Changes to a minibinder against phosphoglycerate mutase

The target is phosphoglycerate mutase: MKKIIVIRHCSATGQERDAELTTDGKNQANTLATFLLEQHPQIDHIISSPFVRAIDSIRPYALQANLPIQKDERLAERLLSDVPMDDWMQKLESTFTNIDIAFSGGESTKQAMDRAISLIEDILQLNHTTTLLVTHGNLLTLILKHFDHTIGFNEWRTLTNPDMYEITIDEQCRLKRLWEAPSK

The starting binder is: MTQQEEKELAEELNNRLQAIVNVLKDAQSLIREISGGENPDEGGQEMIDEIEAIKQVLERIGMFIYWAYF

Co-folded model of the target and the binder:
């Protein structure tokens, strides 16, 4: 039995690779560290999107747990399009139904999901008990969709910063949302 | 405001901006119809281009909403 905990990064100032956490995001990262130390002492591996906001979301935890943060590009956010699009929300919704659709310069759902699952397959060949993945909202949803095909646009819409899911991989796979965002 | 409440408002804002874009598309179609169809005259084409610039601003705002709240 192996566990994977997938985290959506804390609140950030923007979407570029080097965008930093907001002040609220930094506070969220400290809260996240306390939660993980208290509730998930079995974490022995950390892999993060290389984007600054993802790394910084888990850095307080990693320092306190004395675990290195491994970077992997397969956890980068799903690129929907490299240009602004008319009706982007409807187009994003359609990508959950038609997983092969790709817009200008972007990835299809299938392409993004496949790269994330490739990383998970590599993890399952290692001797870690619980691996922590830090990623972004769209890609987190696609990872969940791989294990539960009913997950899609509605679940993506309800994600918070941060957000967190546990995937338990046994003879069957189980998903559990671990995070309840506090009121502001 | 909770993050979920912020997302609901952001989604409503995005929906309203998209409705404006759709009205602007309809306006461009009407301009083409009164100014020469597929080959609008110079005045018709200038109006179409100005409306296109407005649509592009609204589409960029829509993408900002996506990146900021989703």
């Amino acid at each position: 039995m192996k566990k994977i905990i997938v985290i959506r990064h804390c609140s950030a100032t923007g979407q570029e690779r080097d965008a930093e956490l907001t002040t609220d995001g930094k506070n969220q990262a400290n809260t996240l560290a306390t939660f993980l130390l208290e509730q998930h002492p079995q974490i022995d591996h950390i892999i993060s999107s290389p984007f600054v906001r993802a790394i910084d979301s888990i850095r307080p935890y990693a320092l306190q747990a004395n675990l290195p943060i491994q970077k992997d590009e397969r956890l980068a956010e799903r690129l929907l399009s490299d240009v602004p699009m008319d009706d982007w929300m409807q187009k994003l919704e359609s990508t959950f139904t038609n997983i092969d659709i790709a817009f200008s310069g972007g990835e299809s759902t299938k392409q993004a999901m496949d790269r994330a699952i490739s990383l998970i397959e590599d993890i399952l060949q290692l001797n870690h008990t619980t691996t922590l993945l830090v990623t972004h909202g769209n890609l987190l949803t696609l990872i969940l969709k791989h294990f539960d095909h009913t997950i899609g646009f509605n679940e993506w819409r309800t994600l918070t910063n941060p957000d967190m899911y546990e995937i338990t991989i046994d003879e069957q796979c189980r998903l559990k949302r671990l995070w309840e965002a506090p009121s502001k | 405001m909770t993050q979920q409440e912020e997302k609901e408002l952001a989604e409503e804002l995005n929906n309203r901006l998209q409705a404006i874009v759709n009205v602007l598309k309809d306006a461009q179609s009407l301009i083409r119809e009164i100014s020469g169809g597929e080959n609008p005259d110079e005045g018709g084409q200038e109006m179409i281009d100005e409306i296109e610039a407005i649509k592009q601003v609204l589409e960029r705002i829509g993408m900002f909403i996506y990146w900021a709240y989703f």

All structures and binding effects described here are predicted by computation, and none has been measured.

The first design changes the binder's lysine 7 to glutamate, tyrosine 66 to phenylalanine and phenylalanine 70 to methionine. It is predicted to bind more weakly than its parent, the best design so far, and is set aside. In the parent, Lys7 hydrogen-bonds to the backbone of target Arg157 and Leu159, while Tyr66 and Phe70 both rest against target Trp88 and Trp156. The variant cannot be placed reliably on the target, and no single change can be blamed.

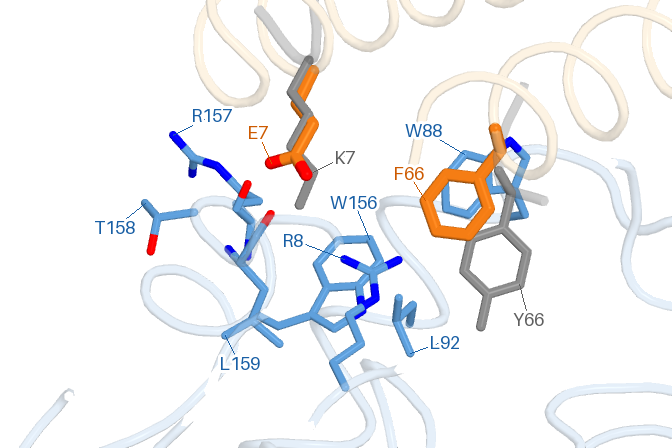
Tyrosine 66 to phenylalanine and lysine 7 to glutamate, overlaid on the parent's pose near target Trp88, Trp156 and Arg157, with old side chains gray, new ones orange and target residues blue. Each close-up shows one of several predicted models, with close polar atoms joined by dashes; the text follows the consensus of the predictions, so the two can differ.

Changing binder glutamine 4 to methionine, methionine 63 to tryptophan and phenylalanine 64 to aspartate is predicted to strengthen binding, and all three are carried forward. On the second helix, Met63 touches target Pro84 and Trp88, whereas Trp63 also reaches Leu80, Ser81, Val83 and Met85. Position 4 stays against target Thr158, and position 64 makes no lasting contact. The broad indole ring plausibly suits this largely nonpolar patch, although its effect is not isolated here.

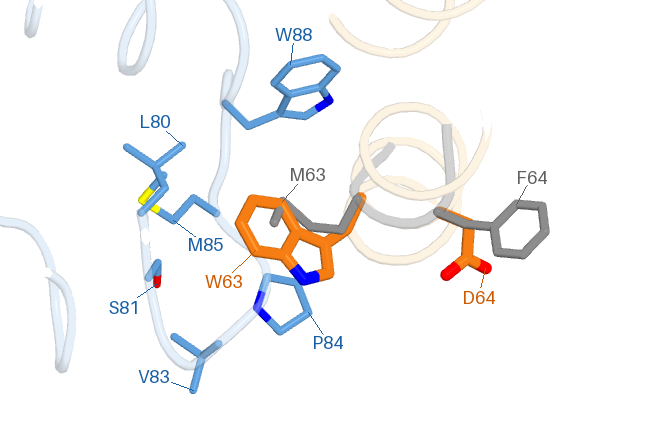
Methionine 63 to tryptophan and phenylalanine 64 to aspartate, with target Leu80, Pro84, Met85 and Trp88.

With glycine 62 changed to glutamine, the binder is less likely to bind, by the model, and the parent stands. Both residues hydrogen-bond through their backbone to target Trp88, and binder Thr2 gains a contact with target Ser183. These contacts do not explain the decline, though a side chain may be awkward so close to the target.

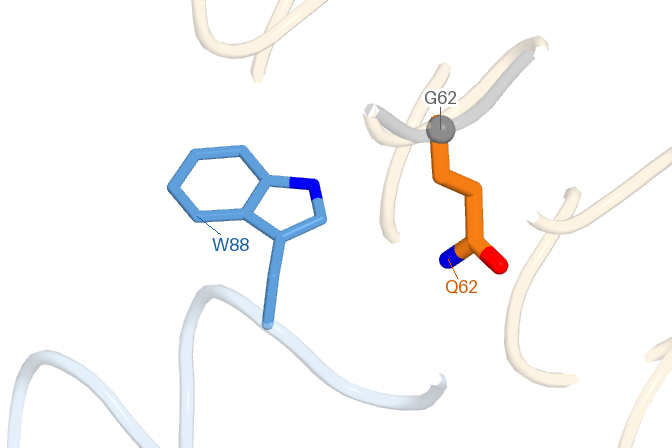
Glycine 62 to glutamine, beside target Trp88.

The next design changes binder glutamate 11 to tryptophan, tyrosine 66 to valine and phenylalanine 70 to arginine. Predicted binding weakens greatly, and it is discarded. The parent's Glu11 forms a salt bridge with target Arg157, and its rings at 66 and 70 lie on target Trp88 and Trp156. No dependable pose emerges for the variant. Losing both rings and bringing a positive charge near target Arg8 are possible causes.

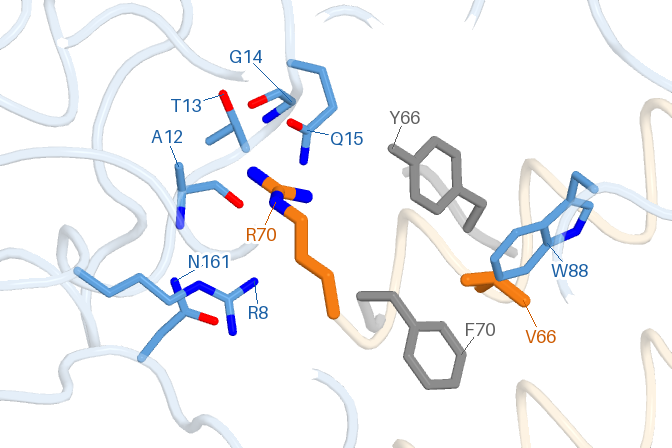
Phenylalanine 70 to arginine and tyrosine 66 to valine, overlaid on the parent's pose with target Arg8, Gln15 and Trp88.

Changing binder tryptophan 67 to histidine is predicted to strengthen binding, giving a new parent. Near the end of the second helix, either residue lies against target Gln15 and hydrogen-bonds to it through the backbone. Binder Lys7 also gains contact with target Thr158. A smaller, more polar ring may better suit the polar glutamine, but the local contacts show no clear reason.

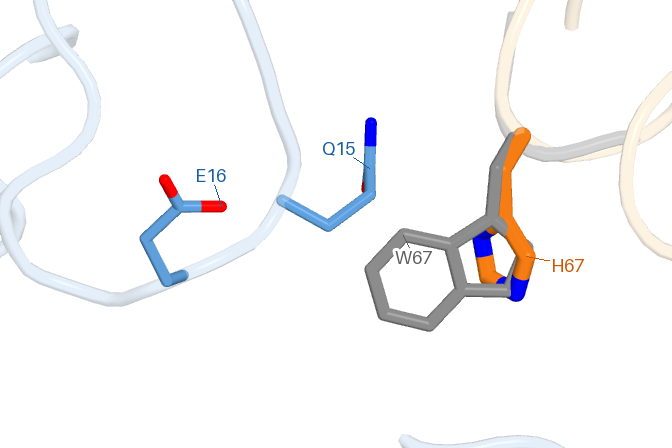
Tryptophan 67 to histidine, with target Gln15 and Glu16.

Binder lysine 7 to glutamate, made alone, is predicted to weaken binding sharply and is not kept. Lys7, on the first helix, rests on target Thr158 and hydrogen-bonds to the backbone of Leu159, despite the nearby positive charge of target Arg8. Glutamate might seem a better neighbor for arginine, yet the model finds no reliable placement for this binder. The likely cost is that a carboxylate cannot donate a hydrogen bond to a backbone carbonyl.

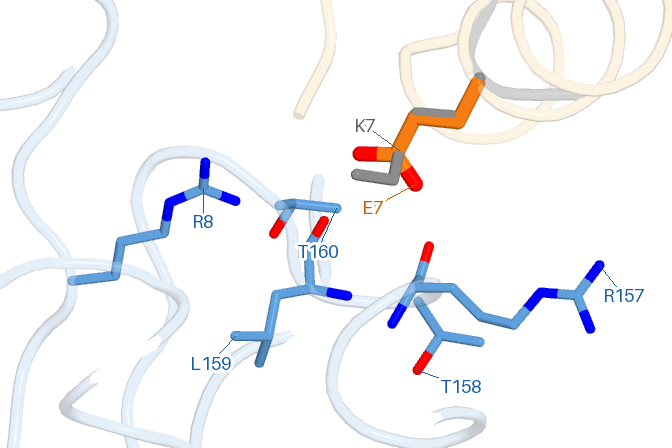
Lysine 7 to glutamate, overlaid on the parent's pose with target Arg8, Thr158 and Leu159.

Changing binder glutamate 59 to tyrosine makes binding more likely, by the model, and this design becomes the parent. Glu59 holds a negative charge against the equally negative target Asp86. Tyr59 still touches Asp86 and extends over target Pro84 and Met85, while binder Met4 loses contact with target Thr160. Relief of repulsion and added nonpolar packing probably both help.

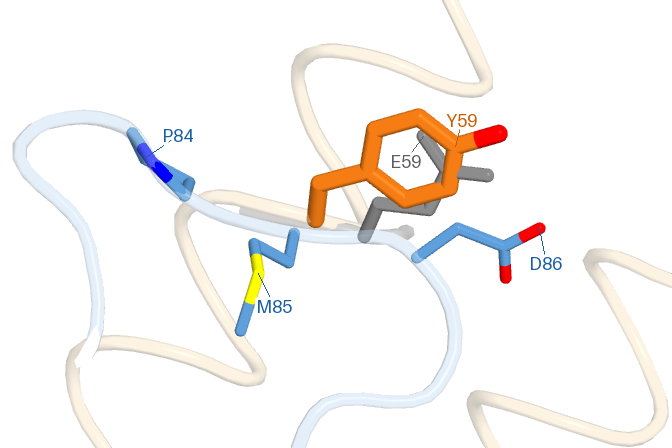
Glutamate 59 to tyrosine, with target Pro84, Met85 and Asp86.

The following design changes binder glutamate 11 to tyrosine, isoleucine 34 to methionine and arginine 60 to glutamate. Together they are predicted to strengthen binding, and all are retained. Tyr11 gives up the salt bridge to target Arg157 but lies against both that residue and Met89, as suits an aromatic face. Position 60 stays on target Pro84, and position 34 has no persistent contact. Binder Met4 regains target Thr160 and binder Phe70 reaches target Arg157, while binder Tyr59 leaves Pro84. The gain cannot be assigned to one change.

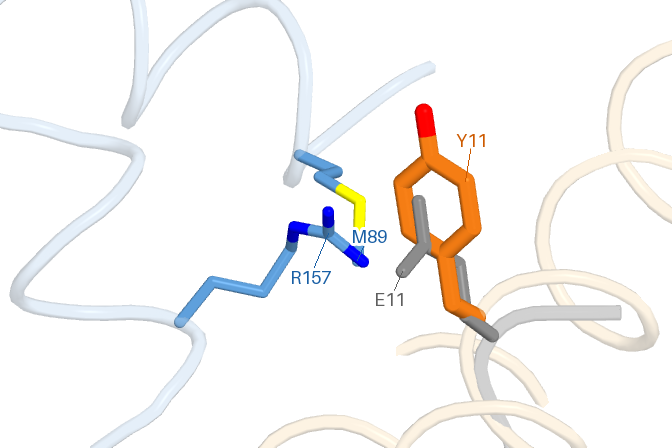
Glutamate 11 to tyrosine, with target Met89 and Arg157.

Changing binder valine 21 to isoleucine is predicted to weaken binding, so valine stays. Both side chains, on the first helix, only graze target Asp86. The extra carbon brings no new contact, and the reason for the decline is not evident.

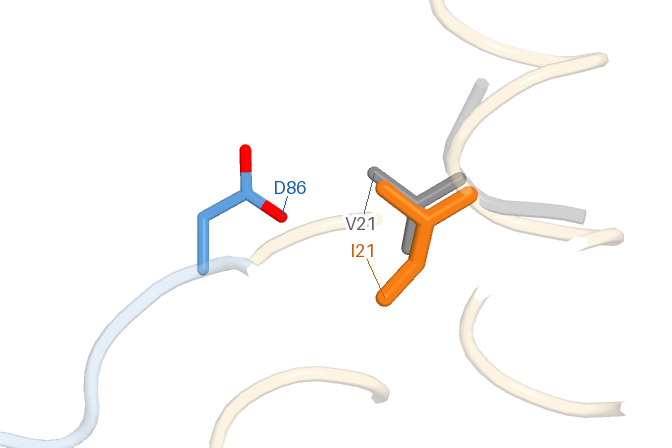
Valine 21 to isoleucine, near target Asp86.

When binder glutamate 60 is changed to tyrosine, the model finds binding less likely, and the parent is retained. Either residue sits on target Pro84. Binder Tyr59 regains Pro84 and binder Glu8 forms a salt bridge with target Arg157, but binder Trp63 loses target Leu80, Met85 and Trp88. The new ring, one helical turn away, may push the tryptophan out of its seat.

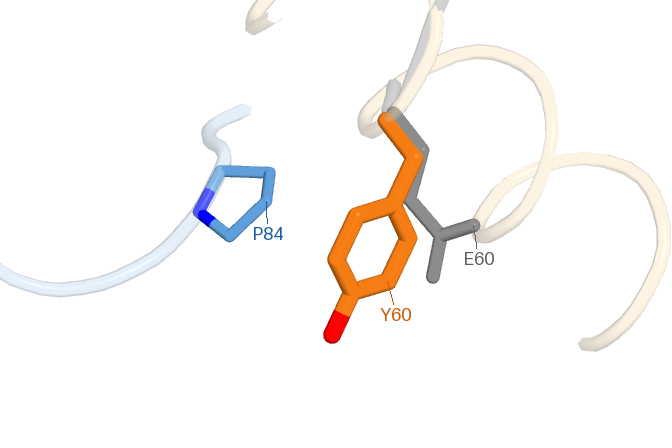
Glutamate 60 to tyrosine, beside target Pro84.

Binder glutamine 3 to arginine brings a large predicted weakening of binding and is dropped. Gln3 nestles against target Thr160 and Asn161 and hydrogen-bonds to the Asn161 backbone, whereas Arg3 merely brushes target Ser11 and Asn161. Binder Met4 and Lys7 also lose target Thr158, and binder Phe70 loses target Arg157. The longer, charged side chain seems to unseat the start of the first helix.

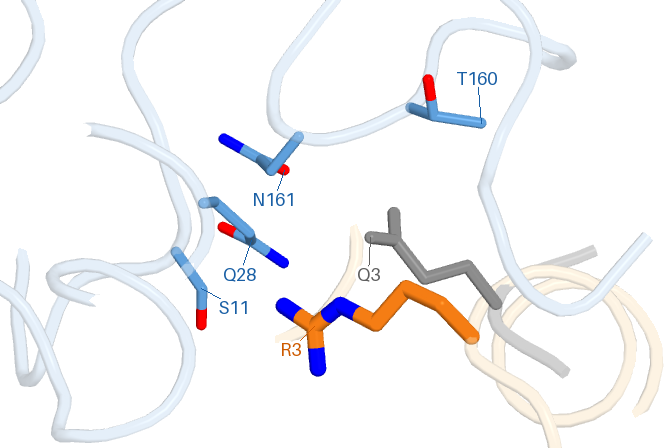
Glutamine 3 to arginine, with target Ser11, Thr160 and Asn161.

Changing the binder's terminal phenylalanine 70 to valine is predicted to weaken binding greatly, so phenylalanine remains. Its ring touches target Trp88, Met89, Trp156 and Arg157. Valine keeps the backbone hydrogen bond to target Arg8 but packs only against Trp156, and is probably too small to fill the site. Binder Lys7 also trades its contacts with target Arg157, Thr158 and Leu159 for a hydrogen bond to Asn161. New contacts from binder Glu8 and Tyr11 do not appear to compensate.

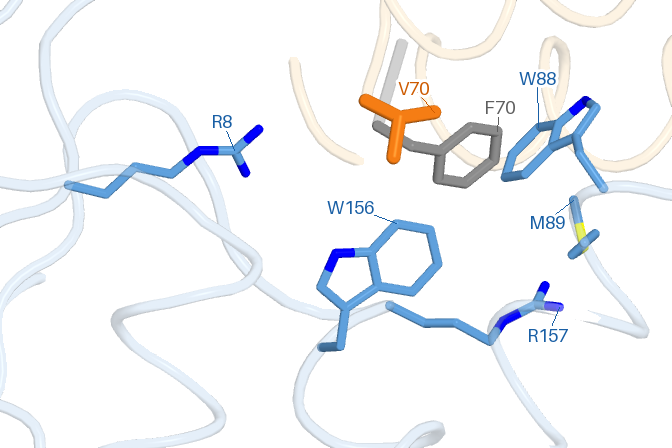
Phenylalanine 70 to valine, with target Arg8, Trp88, Met89, Trp156 and Arg157.

Another design changes binder lysine 7 to arginine, tryptophan 63 to tyrosine and phenylalanine 70 to tryptophan. It is far less likely to bind, by the model, and is not adopted. Arg7 keeps the hydrogen bond to target Leu159 and adds one to Asn161, but loses Arg157 and Thr158. Tyr63 retains only target Val83 and Pro84, and Trp70 loses target Trp88 and Arg157. Each change conserves the chemical class, so shape probably matters, though their effects cannot be separated.

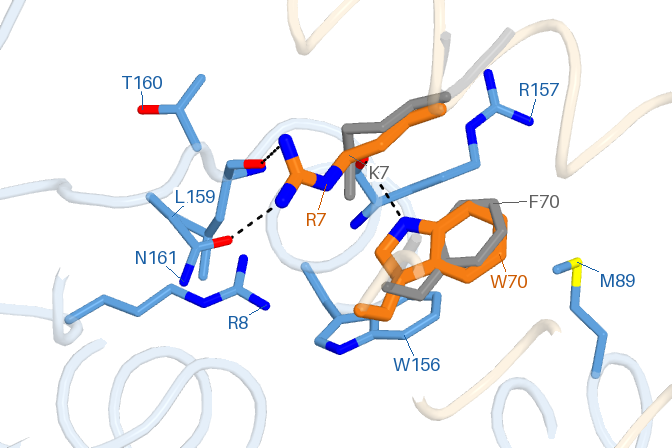
Phenylalanine 70 to tryptophan and lysine 7 to arginine, with target Met89, Trp156, Arg157 and Leu159.

Changing binder tyrosine 11 to valine, tyrosine 59 to histidine and glycine 62 to tryptophan is predicted to weaken binding severely, and the parent is kept. In the parent, Tyr11 covers target Met89 and Arg157, Tyr59 covers target Met85 and Asp86, and Gly62 bonds to target Trp88. The variant's position on the target is uncertain. Smaller side chains at 11 and 59, crowding at 62, or both could be responsible.

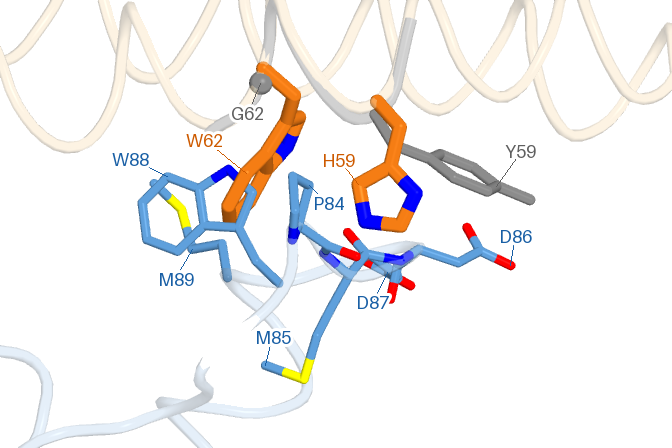
Tyrosine 59 to histidine and glycine 62 to tryptophan, overlaid on the parent's pose with target Met85, Asp86 and Trp88.

With binder tryptophan 63 changed to isoleucine, predicted binding is much weaker, and the change is set aside. Trp63 spreads from target Leu80 and Ser81 across Val83, Pro84 and Met85 to Trp88, while the variant has no trustworthy pose. Nonpolar character alone seems insufficient, since a short branched chain cannot cover the same area as the indole.

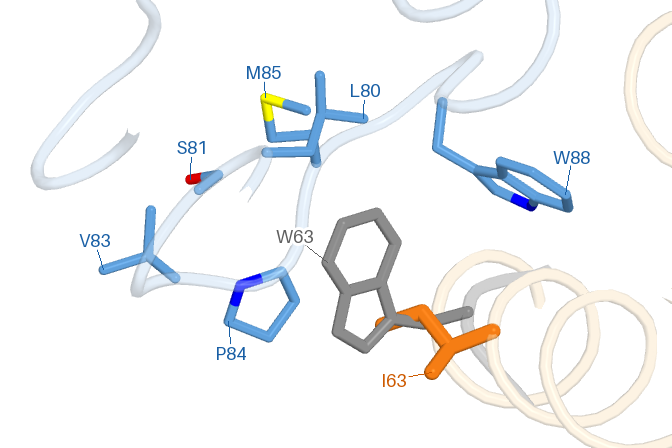
Tryptophan 63 to isoleucine, with target Leu80, Pro84, Met85 and Trp88.

The best design overall carries Met4, Tyr11, Met34, Tyr59, Glu60, Trp63, Asp64 and His67. It has a confidently modelled interface and is predicted to bind far more strongly than the starting binder.

Its sequence is: MTQMEEKELAYELNNRLQAIVNVLKDAQSLIREMSGGENPDEGGQEMIDEIEAIKQVLYEIGWDIYHAYF

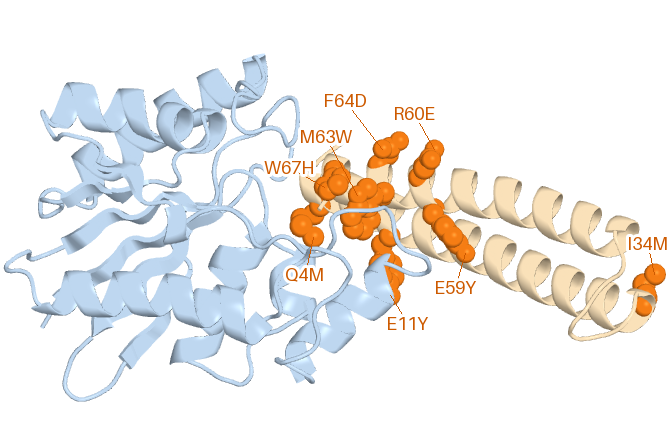
The final complex, with the target pale blue, the binder pale orange and side chains that differ from the start as orange spheres.

Against this target, the predictions favor well-fitted aromatic rings around target Trp88: binder Trp63 on the loop from Leu80 to Met85, and binder Phe70 against Met89 and Trp156. Binder Tyr66 and Tyr11 also pack in this region, though neither is tested alone. Hydrogen-bond donors of the right length, binder Gln3 and Lys7, are favored along the target backbone from Arg157 to Asn161. The predictions also prefer an uncharged tyrosine at binder position 59 beside target Asp86, histidine at 67 beside target Gln15, and glycine at 62. Binder Asn14, Gln18 and Lys25 supply polar contacts to the target stretch from Asp86 to Trp88, but are never varied. The predictions argue against small aliphatic residues at binder positions 63 and 70, negative charge at 7 or 59, arginine at 3, isoleucine at 21, tyrosine at 60 and added bulk at 62.